Swapping side chains on a minibinder for ribonuclease P protein

The binder covers an arginine-rich surface of the ribonuclease P protein component from Chloroflexota, where helices and loops flank strands bearing hydrophobic side chains. Nothing here is measured: the structures and binding outcomes are all predictions.

Target sequence: MHKKHRLRANADIERLRREGRSQAHPLLVILMLPNDREISRFGFAVGRRIGNAARRNQIKRRMREAVRHRLARQEVSSGWDVLLIARRPIAEASYQQVDEAIGLLLRRAKLVNEGLL

Starting binder sequence: MTKDERREFLERALRKIYDDGGDDDDDEDAISFAASELLRIASGEVDEETSIRDIADVLGDDSPENYDRLERLVRAPSPEELEAILASL

Predicted starting complex, target first:
Amino acid sequence: MHKKHRLRANADIERLRREGRSQAHPLLVILMLPNDREISRFGFAVGRRIGNAARRNQIKRRMREAVRHRLARQEVSSGWDVLLIARRPIAEASYQQVDEAIGLLLRRAKLVNEGLL
Amino acid sequence: MTKDERREFLERALRKIYDDGGDDDDDEDAISFAASELLRIASGEVDEETSIRDIADVLGDDSPENYDRLERLVRAPSPEELEAILASL
Repeated sequence: MHKKHRLRANADIERLRREGRSQAHPLLVILMLPNDREISRFGFAVGRRIGNAARRNQIKRRMREAVRHRLARQEVSSGWDVLLIARRPIAEASYQQVDEAIGLLLRRAKLVNEGLL
Repeated sequence: MTKDERREFLERALRKIYDDGGDDDDDEDAISFAASELLRIASGEVDEETSIRDIADVLGDDSPENYDRLERLVRAPSPEELEAILASL
């Protein structure tokens, strides 16, 4: 995923954590807040209790890829800071299930550019 | 108690339960989500049963003991009761 779309600065992440709005899906939750930028930025969290280090890294890579290909296709609205946080059931999900969950969650959060062709 | 003060207490309690001294930003993200959702439950903005389940899943602990702890945190109305919960952890 291109580094311009990575949510990195501690102050921005702290603001998102405190002020962000959330929505839930069985596999993950989304936390989101408008930013003052022309692009959306994404962070990914998988807590230690979800799995071992290797499994957590695999889950993170799947979540990043699901967002990355949507960004590459310009399917994601601009101007949002977003944090995707894994829920326990994601540890047993396939990549396709994770990808579909992220797509549904982004659509419900109104972060999708509809009619972009 | 202000909303910001209550959030601070909830985050401290949750860190005591779920932070084992590591420097893991992903655990901080889960704790921050949990604290925010507990506040939203307490204010009546979201359904308690559904939101407590979301919190338990994000924290990675769906045990009955954890559900009891989360319910205690959401029902504690005062700084004194939150401090008592914190001291018992």

The 89-residue starting binder lays its second helix across the strands, with its first helix near target R18 and its third near target R87. Each trial changes the template, meaning the best design so far. Swaps always belong to the binder, and target residues are marked as such.

Trial 1 makes D26F and D57E. D26, in helix 2, rests on target A45 and V46, hydrogen-bonds to the V46 backbone and forms a salt bridge with target K60. D57, in helix 3, pairs with target R87 and makes a backbone hydrogen bond with target R88. The swaps render the binder less sticky in the prediction, and the template stays. No reliable pose emerges. Phenylalanine cannot supply D26's charge or side-chain hydrogen bonding, a plausible cost, though D57E may contribute.

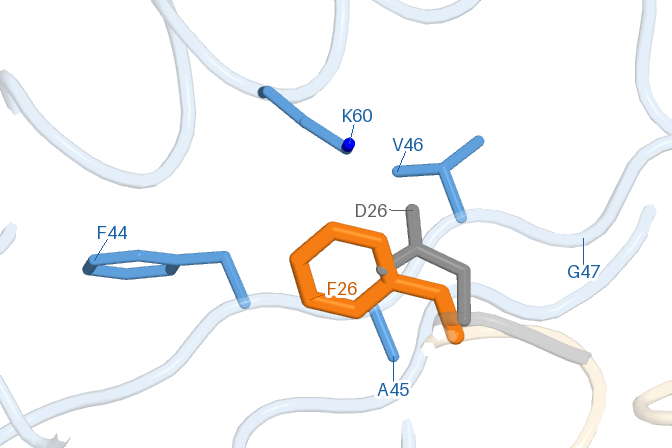
D26F beside target F44, A45, V46, G47 and K60, with the old side chain gray, the new one orange and target residues blue. These views use one predicted model apiece and draw its polar contacts as dashes; some don't hold up in repeat predictions, and the text doesn't count them.

Trial 2 makes R53A in helix 3 and D62K in the following loop. R53 only grazes target R87, and D62 target R88. Their predicted effect is to weaken binding, so both are dropped. The model cannot place this binder with confidence. Lysine might be repelled by the nearby arginines, but such faint original contacts explain little.

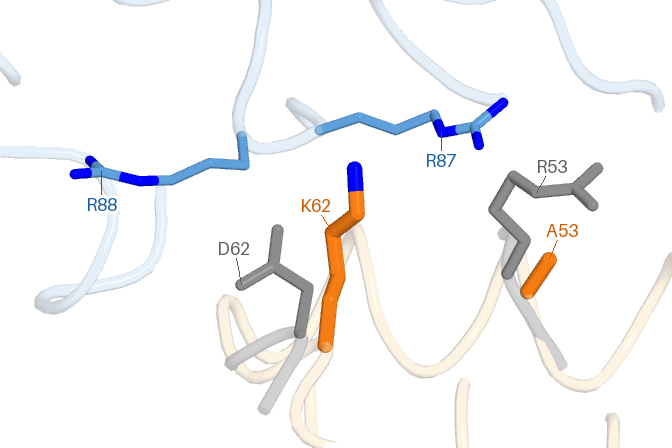
R53A and D62K with target R87 and R88.

Trial 3 makes D25Y and E28D in helix 2. D25 has no stable partner, and E28 brushes target R17. Judged against the template, the pair confers greatly diminished predicted binding and is discarded. The pose is uncertain. Losing an acid near a basic surface could matter, but the contacts do not settle the cause.

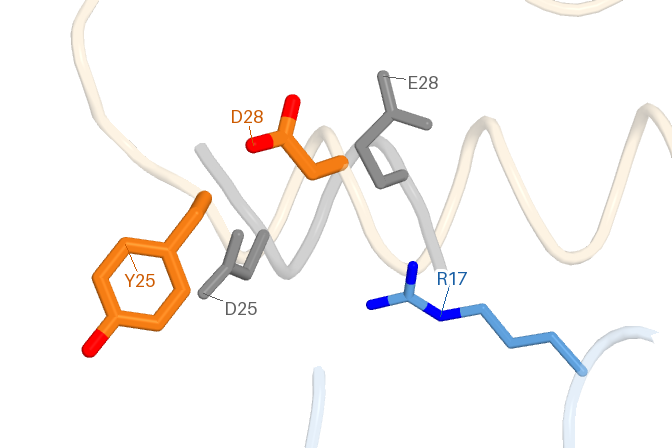
D25Y and E28D with target R17.

Trial 4 makes E28R and S32G in helix 2, where E28 brushes target R17 and S32 lies against it. With these swaps the complex is expected to form more readily, and the variant becomes the template. Both new residues make only marginal contact with target R17. Glycine may leave that arginine more room, but no new interaction accounts for the gain.

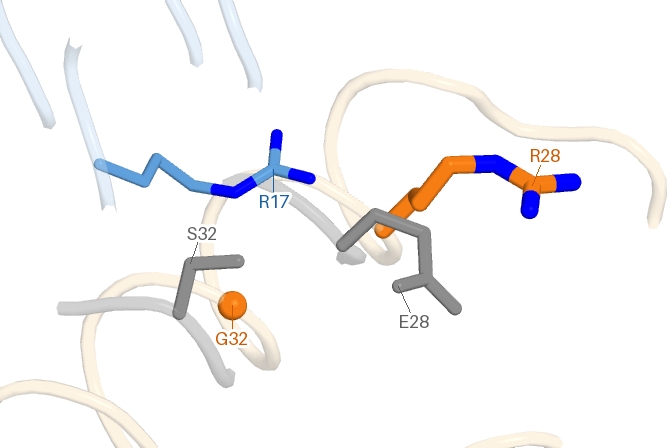
E28R and S32G with target R17.

Trial 5 makes R7I and E37Y. R7, in helix 1, lies against target R18, positive charge beside positive charge, while E37, in helix 2, skims target S22. Benchmarked against the template, the variant ranks far lower for predicted binding and is set aside. I7 still contacts target R18, and Y37 hydrogen-bonds to target S22. Binder D24 and D26 gain contacts, but D29 leaves target L83 and S36 loses its bond to the target R17 backbone. A disturbed helix 2 may outweigh the relief of repulsion.

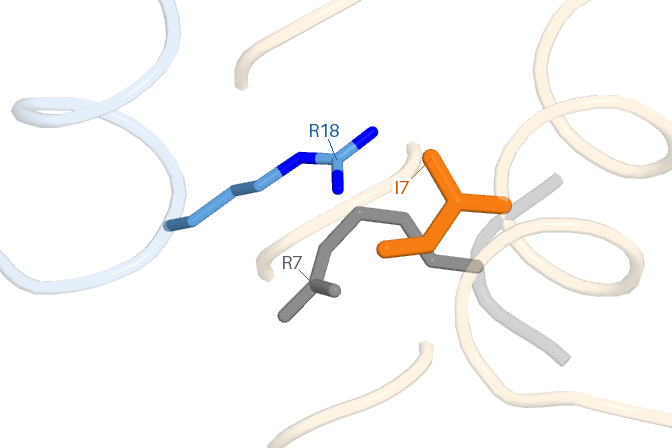
R7I with target R18.

Trial 6 makes D4N in helix 1 and G22Q in the loop before helix 2. D4 has a salt bridge with target R18, and G22 hardly reaches target R48. The modelled binder comes out about as sticky as before, so the template holds. N4 keeps only a light touch on target R18, while Q22 hydrogen-bonds to target R48 and binder D24 settles against that arginine. Loss and gain may cancel, or both may be minor.

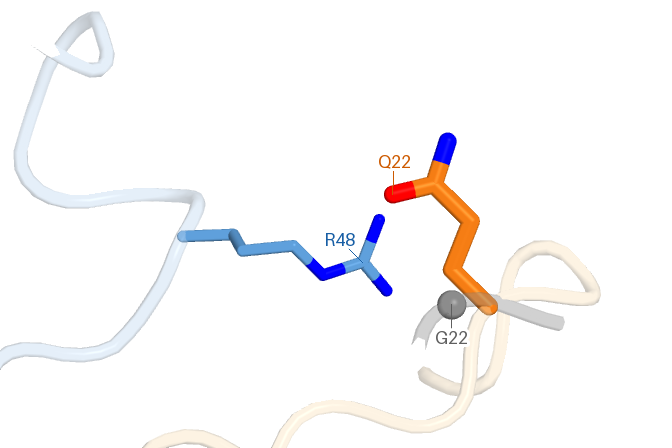
G22Q with target R48.

Trial 7 makes D24E and R53N. Loop residue D24 lightly touches target R48 and R56, and R53 grazes target R87. The computed effect is to weaken binding sharply, and neither is kept. E24 still brushes target R48 and N53 target R87, so the contacts leave this large drop unexplained.

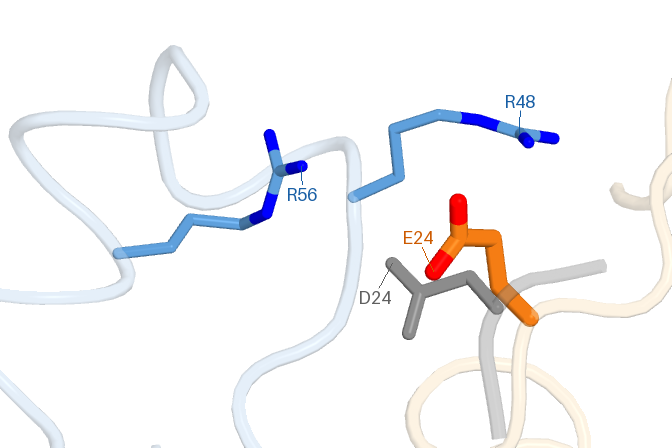
D24E with target R48 and R56.

Trial 8 makes R7Y and D23N. R7 presses its like charge against target R18, and loop residue D23 has no lasting contact. Against the template, the pair confers improved predicted binding, and both carry forward. Y7 rests on target R18, while N23 stays free. Binder E8 and D24 gain salt bridges with target R18 and R48, and F33 reaches target S22, though binder I17 and D61 lose their links to target R49. An aromatic ring plausibly suits arginine better than another positive charge does. Removing the charge is no guarantee, given the R7I variant, and D23N may share the credit.

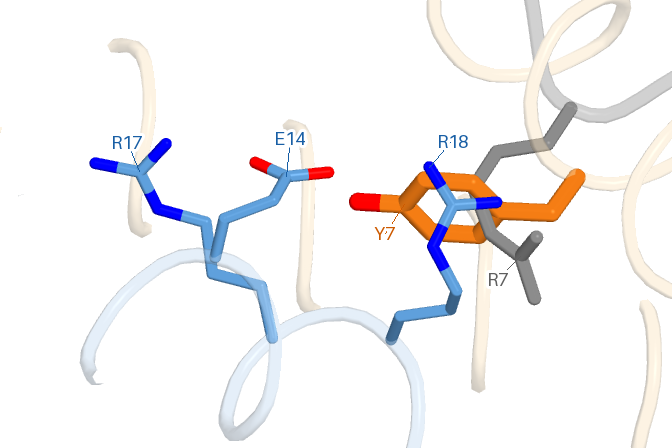
R7Y with target E14, R17 and R18.

Trial 9 makes D4E and D25Q. At this stage D4 just brushes target R18, and D25 target R17. The complex is predicted to form less readily, so the template stands. E4 remains peripheral, and Q25 skims target N10, I13 and R17. Binder F33 loses target S22, and S36 its bond to the target R18 backbone. Neutralizing position 25 may weaken the attraction that seats helix 2.

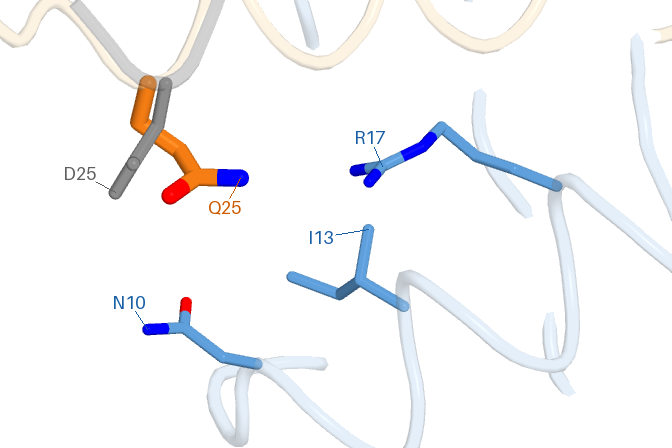
D25Q with target N10, I13 and R17.

Trial 10 makes D25E and D29S in helix 2. D25 is at the fringe of target R17, whereas D29 forms a salt bridge with it and lies on target A45 and L83. The variant ranks higher for predicted binding and takes over as the template. E25 now makes a salt bridge and a backbone hydrogen bond with target R17, and S29 also hydrogen-bonds to it. The longer acid seems to take over the charge pairing, while serine may fit better beside the hydrophobic strands. Neither swap is tested alone.

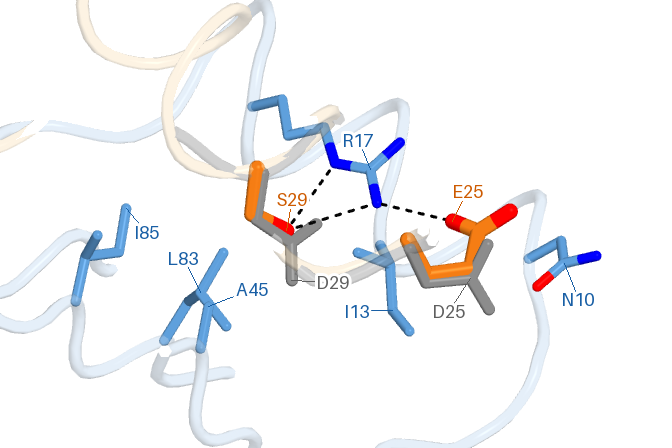
D29S and D25E with target N10, I13, R17, A45, L83 and I85.

Trial 11 makes I31V and D57S. I31, in helix 2, has no regular target contact, and D57 holds its salt bridge to target R87 and backbone bond to target R88. The swaps leave the binder about as sticky in the model and are not adopted. V31 stays clear of the target. S57 hydrogen-bonds to target R87 and preserves the backbone bond, which suggests that the charge is dispensable here.

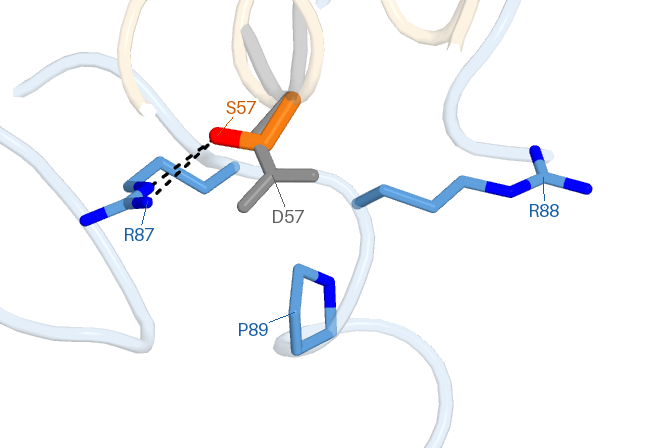
D57S with target R87, R88 and P89.

Trial 12 combines D4Y with D57S. D4 is barely in reach of target R18, and D57 engages target R87 and R88. Predicted binding is left roughly as is, and so is the template. S57 behaves as before. Y4 lies against target R18, but binder E8 loses its salt bridge there, perhaps trading one contact for another.

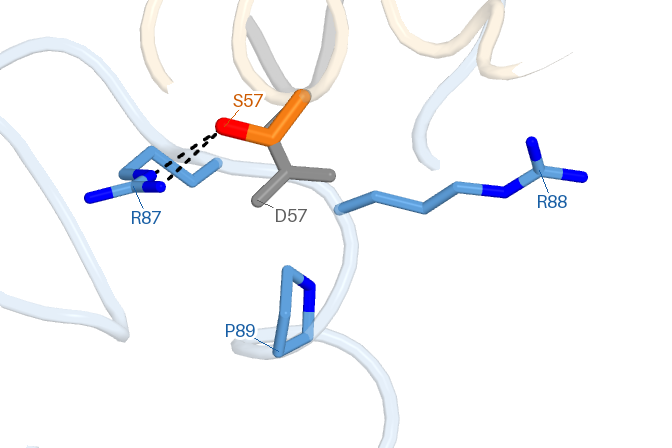
D57S, from the variant with D4Y, beside target R87, R88 and P89.

Trial 13 makes E25M and D57L, replacing the acids paired with target R17 and R87. Compared with the template, they confer much poorer predicted binding and are dropped. No dependable pose is found. Unlike serine at 57, these hydrophobic side chains offer the arginines no good hydrogen-bond partner, a likely cost that cannot be divided between them.

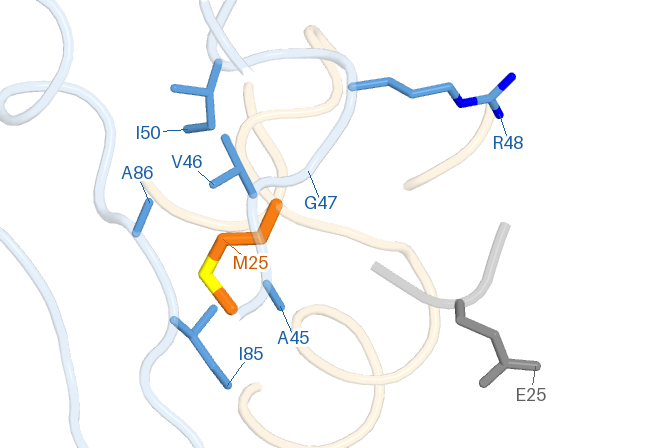
E25M, laid onto the earlier design's pose, with target A45, V46, G47, R48, I50, I85 and A86.

Trial 14 makes D4N and E25K. D4 grazes target R18, and E25 grips target R17. The complex is expected to form less readily, leaving the template in place. N4 hydrogen-bonds to target R18, K25 turns to the target R8 backbone, and binder S36 loses its bond to the target R18 backbone. Charge reversal at 25 is the likelier cause, since D4N earlier appeared in a variant with little predicted change.

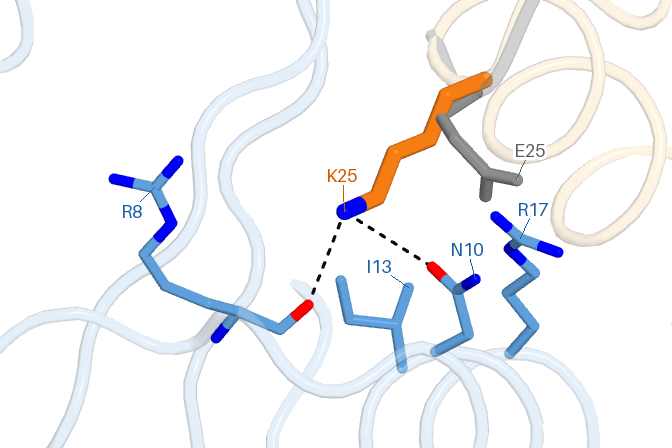
E25K with target R8, N10, I13 and R17.

Trial 15 makes F33E and D61E. F33, in helix 2, sits on target S22, V29 and L31, while loop residue D61 has no consistent partner. The variant ranks far below the template for predicted binding and is discarded. Its placement is unresolved. Putting a charge on a hydrophobic patch is probably costly even on so basic a target, although D61E is not ruled out.

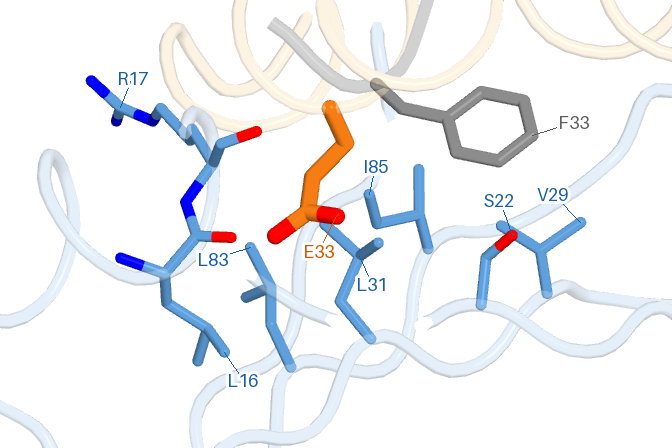
F33E, laid onto the earlier design's pose, with target L16, R17, S22, V29, L31, L83 and I85.

Trial 16 makes V58L and D61W. V58, in helix 3, nestles against target V29 and I85, and D61 is unengaged. The modelled binder becomes far less sticky, and the template remains. L58 contacts target R87 instead, and W61 skims target R49. Binder D24, E37 and D54 lose contacts with target R48, S22 and R87, respectively. Leucine may not fit valine's niche, or the bulky tryptophan may shift the binder.

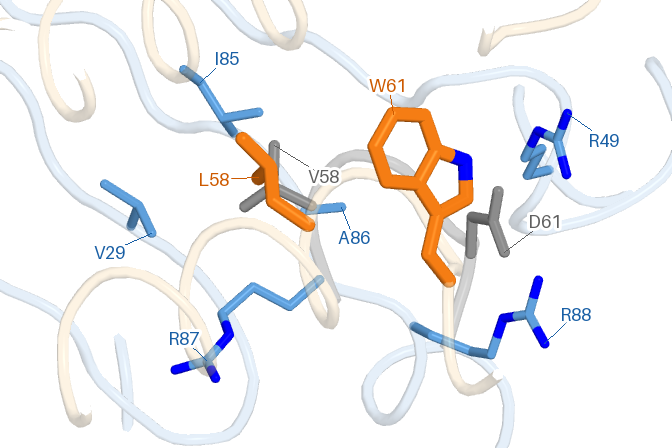
V58L and D61W with target V29, R49, I85, A86, R87 and R88.

Trial 17 makes A30G and D54Y. A30, in helix 2, lightly touches target I85, and D54, in helix 3, forms a salt bridge with target R87. The predicted effect is a large weakening of binding, so neither is kept. G30 still grazes target I85, Y54 rests on target A24 and R87 without the charge pairing, and binder R28 comes close to the like charge of target R17. The lost bridge and a helix loosened by glycine could both contribute.

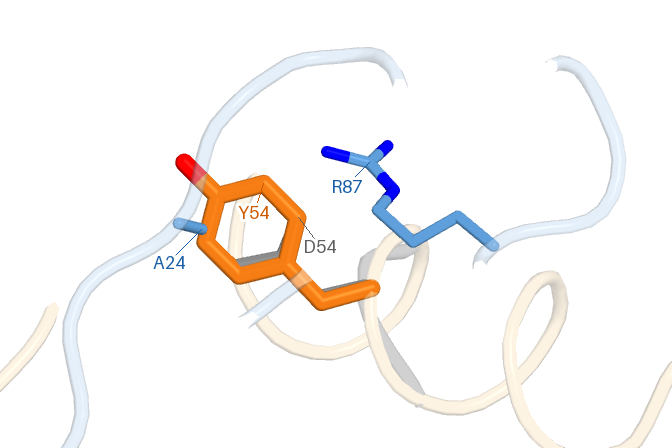
D54Y with target A24 and R87.

The best design is the template from trial 10, carrying R7Y, D23N, D25E, E28R, D29S and S32G. Its predicted binding is far better than the start's, and its interface is modelled with confidence.

Final binder sequence: MTKDERYEFLERALRKIYDDGGNDEDDRSAIGFAASELLRIASGEVDEETSIRDIADVLGDDSPENYDRLERLVRAPSPEELEAILASL

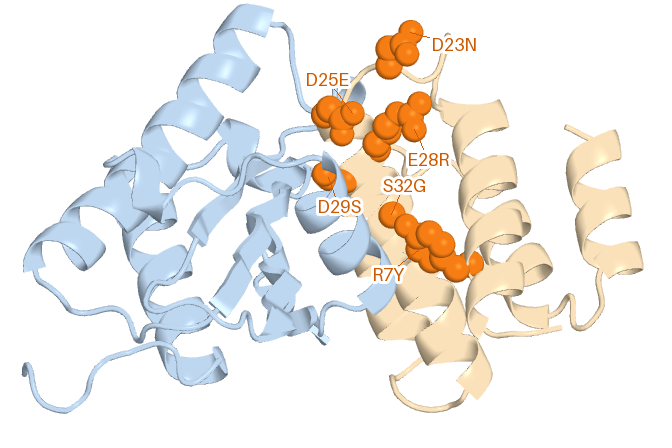
The final complex, with the target pale blue, the binder pale orange and side chains that differ from the start as orange spheres.

The predictions favor a binder that combines a hydrophobic center with well-placed acids. F33 and the compact V58 cover target V29, L31 and I85. E25, D26, D27 and D54 pair with target R17, K60, R48 and R87, respectively, and D26 and D27 also hydrogen-bond to the target backbone. Target R18 is met by aromatic Y7 and acidic E8, and target R49 by binder Y18. Small polar S29 and S36 hold the target R17 region, while E37 and R40 bond to target S22. Position 57 accepts aspartate or serine with its backbone bond to target R88 intact, and position 4 appears tolerant.

Because the swaps come in pairs, the cautions are inferences. The predictions argue against a neutral or positive residue at 25, a charge at 33, large hydrophobic replacements for the acids at 26, 54 and 57, and added bulk at 58 and 61. They do not simply reward negative charge: the best design has fewer acids than the start, and what seems to count is whether each can reach a partner.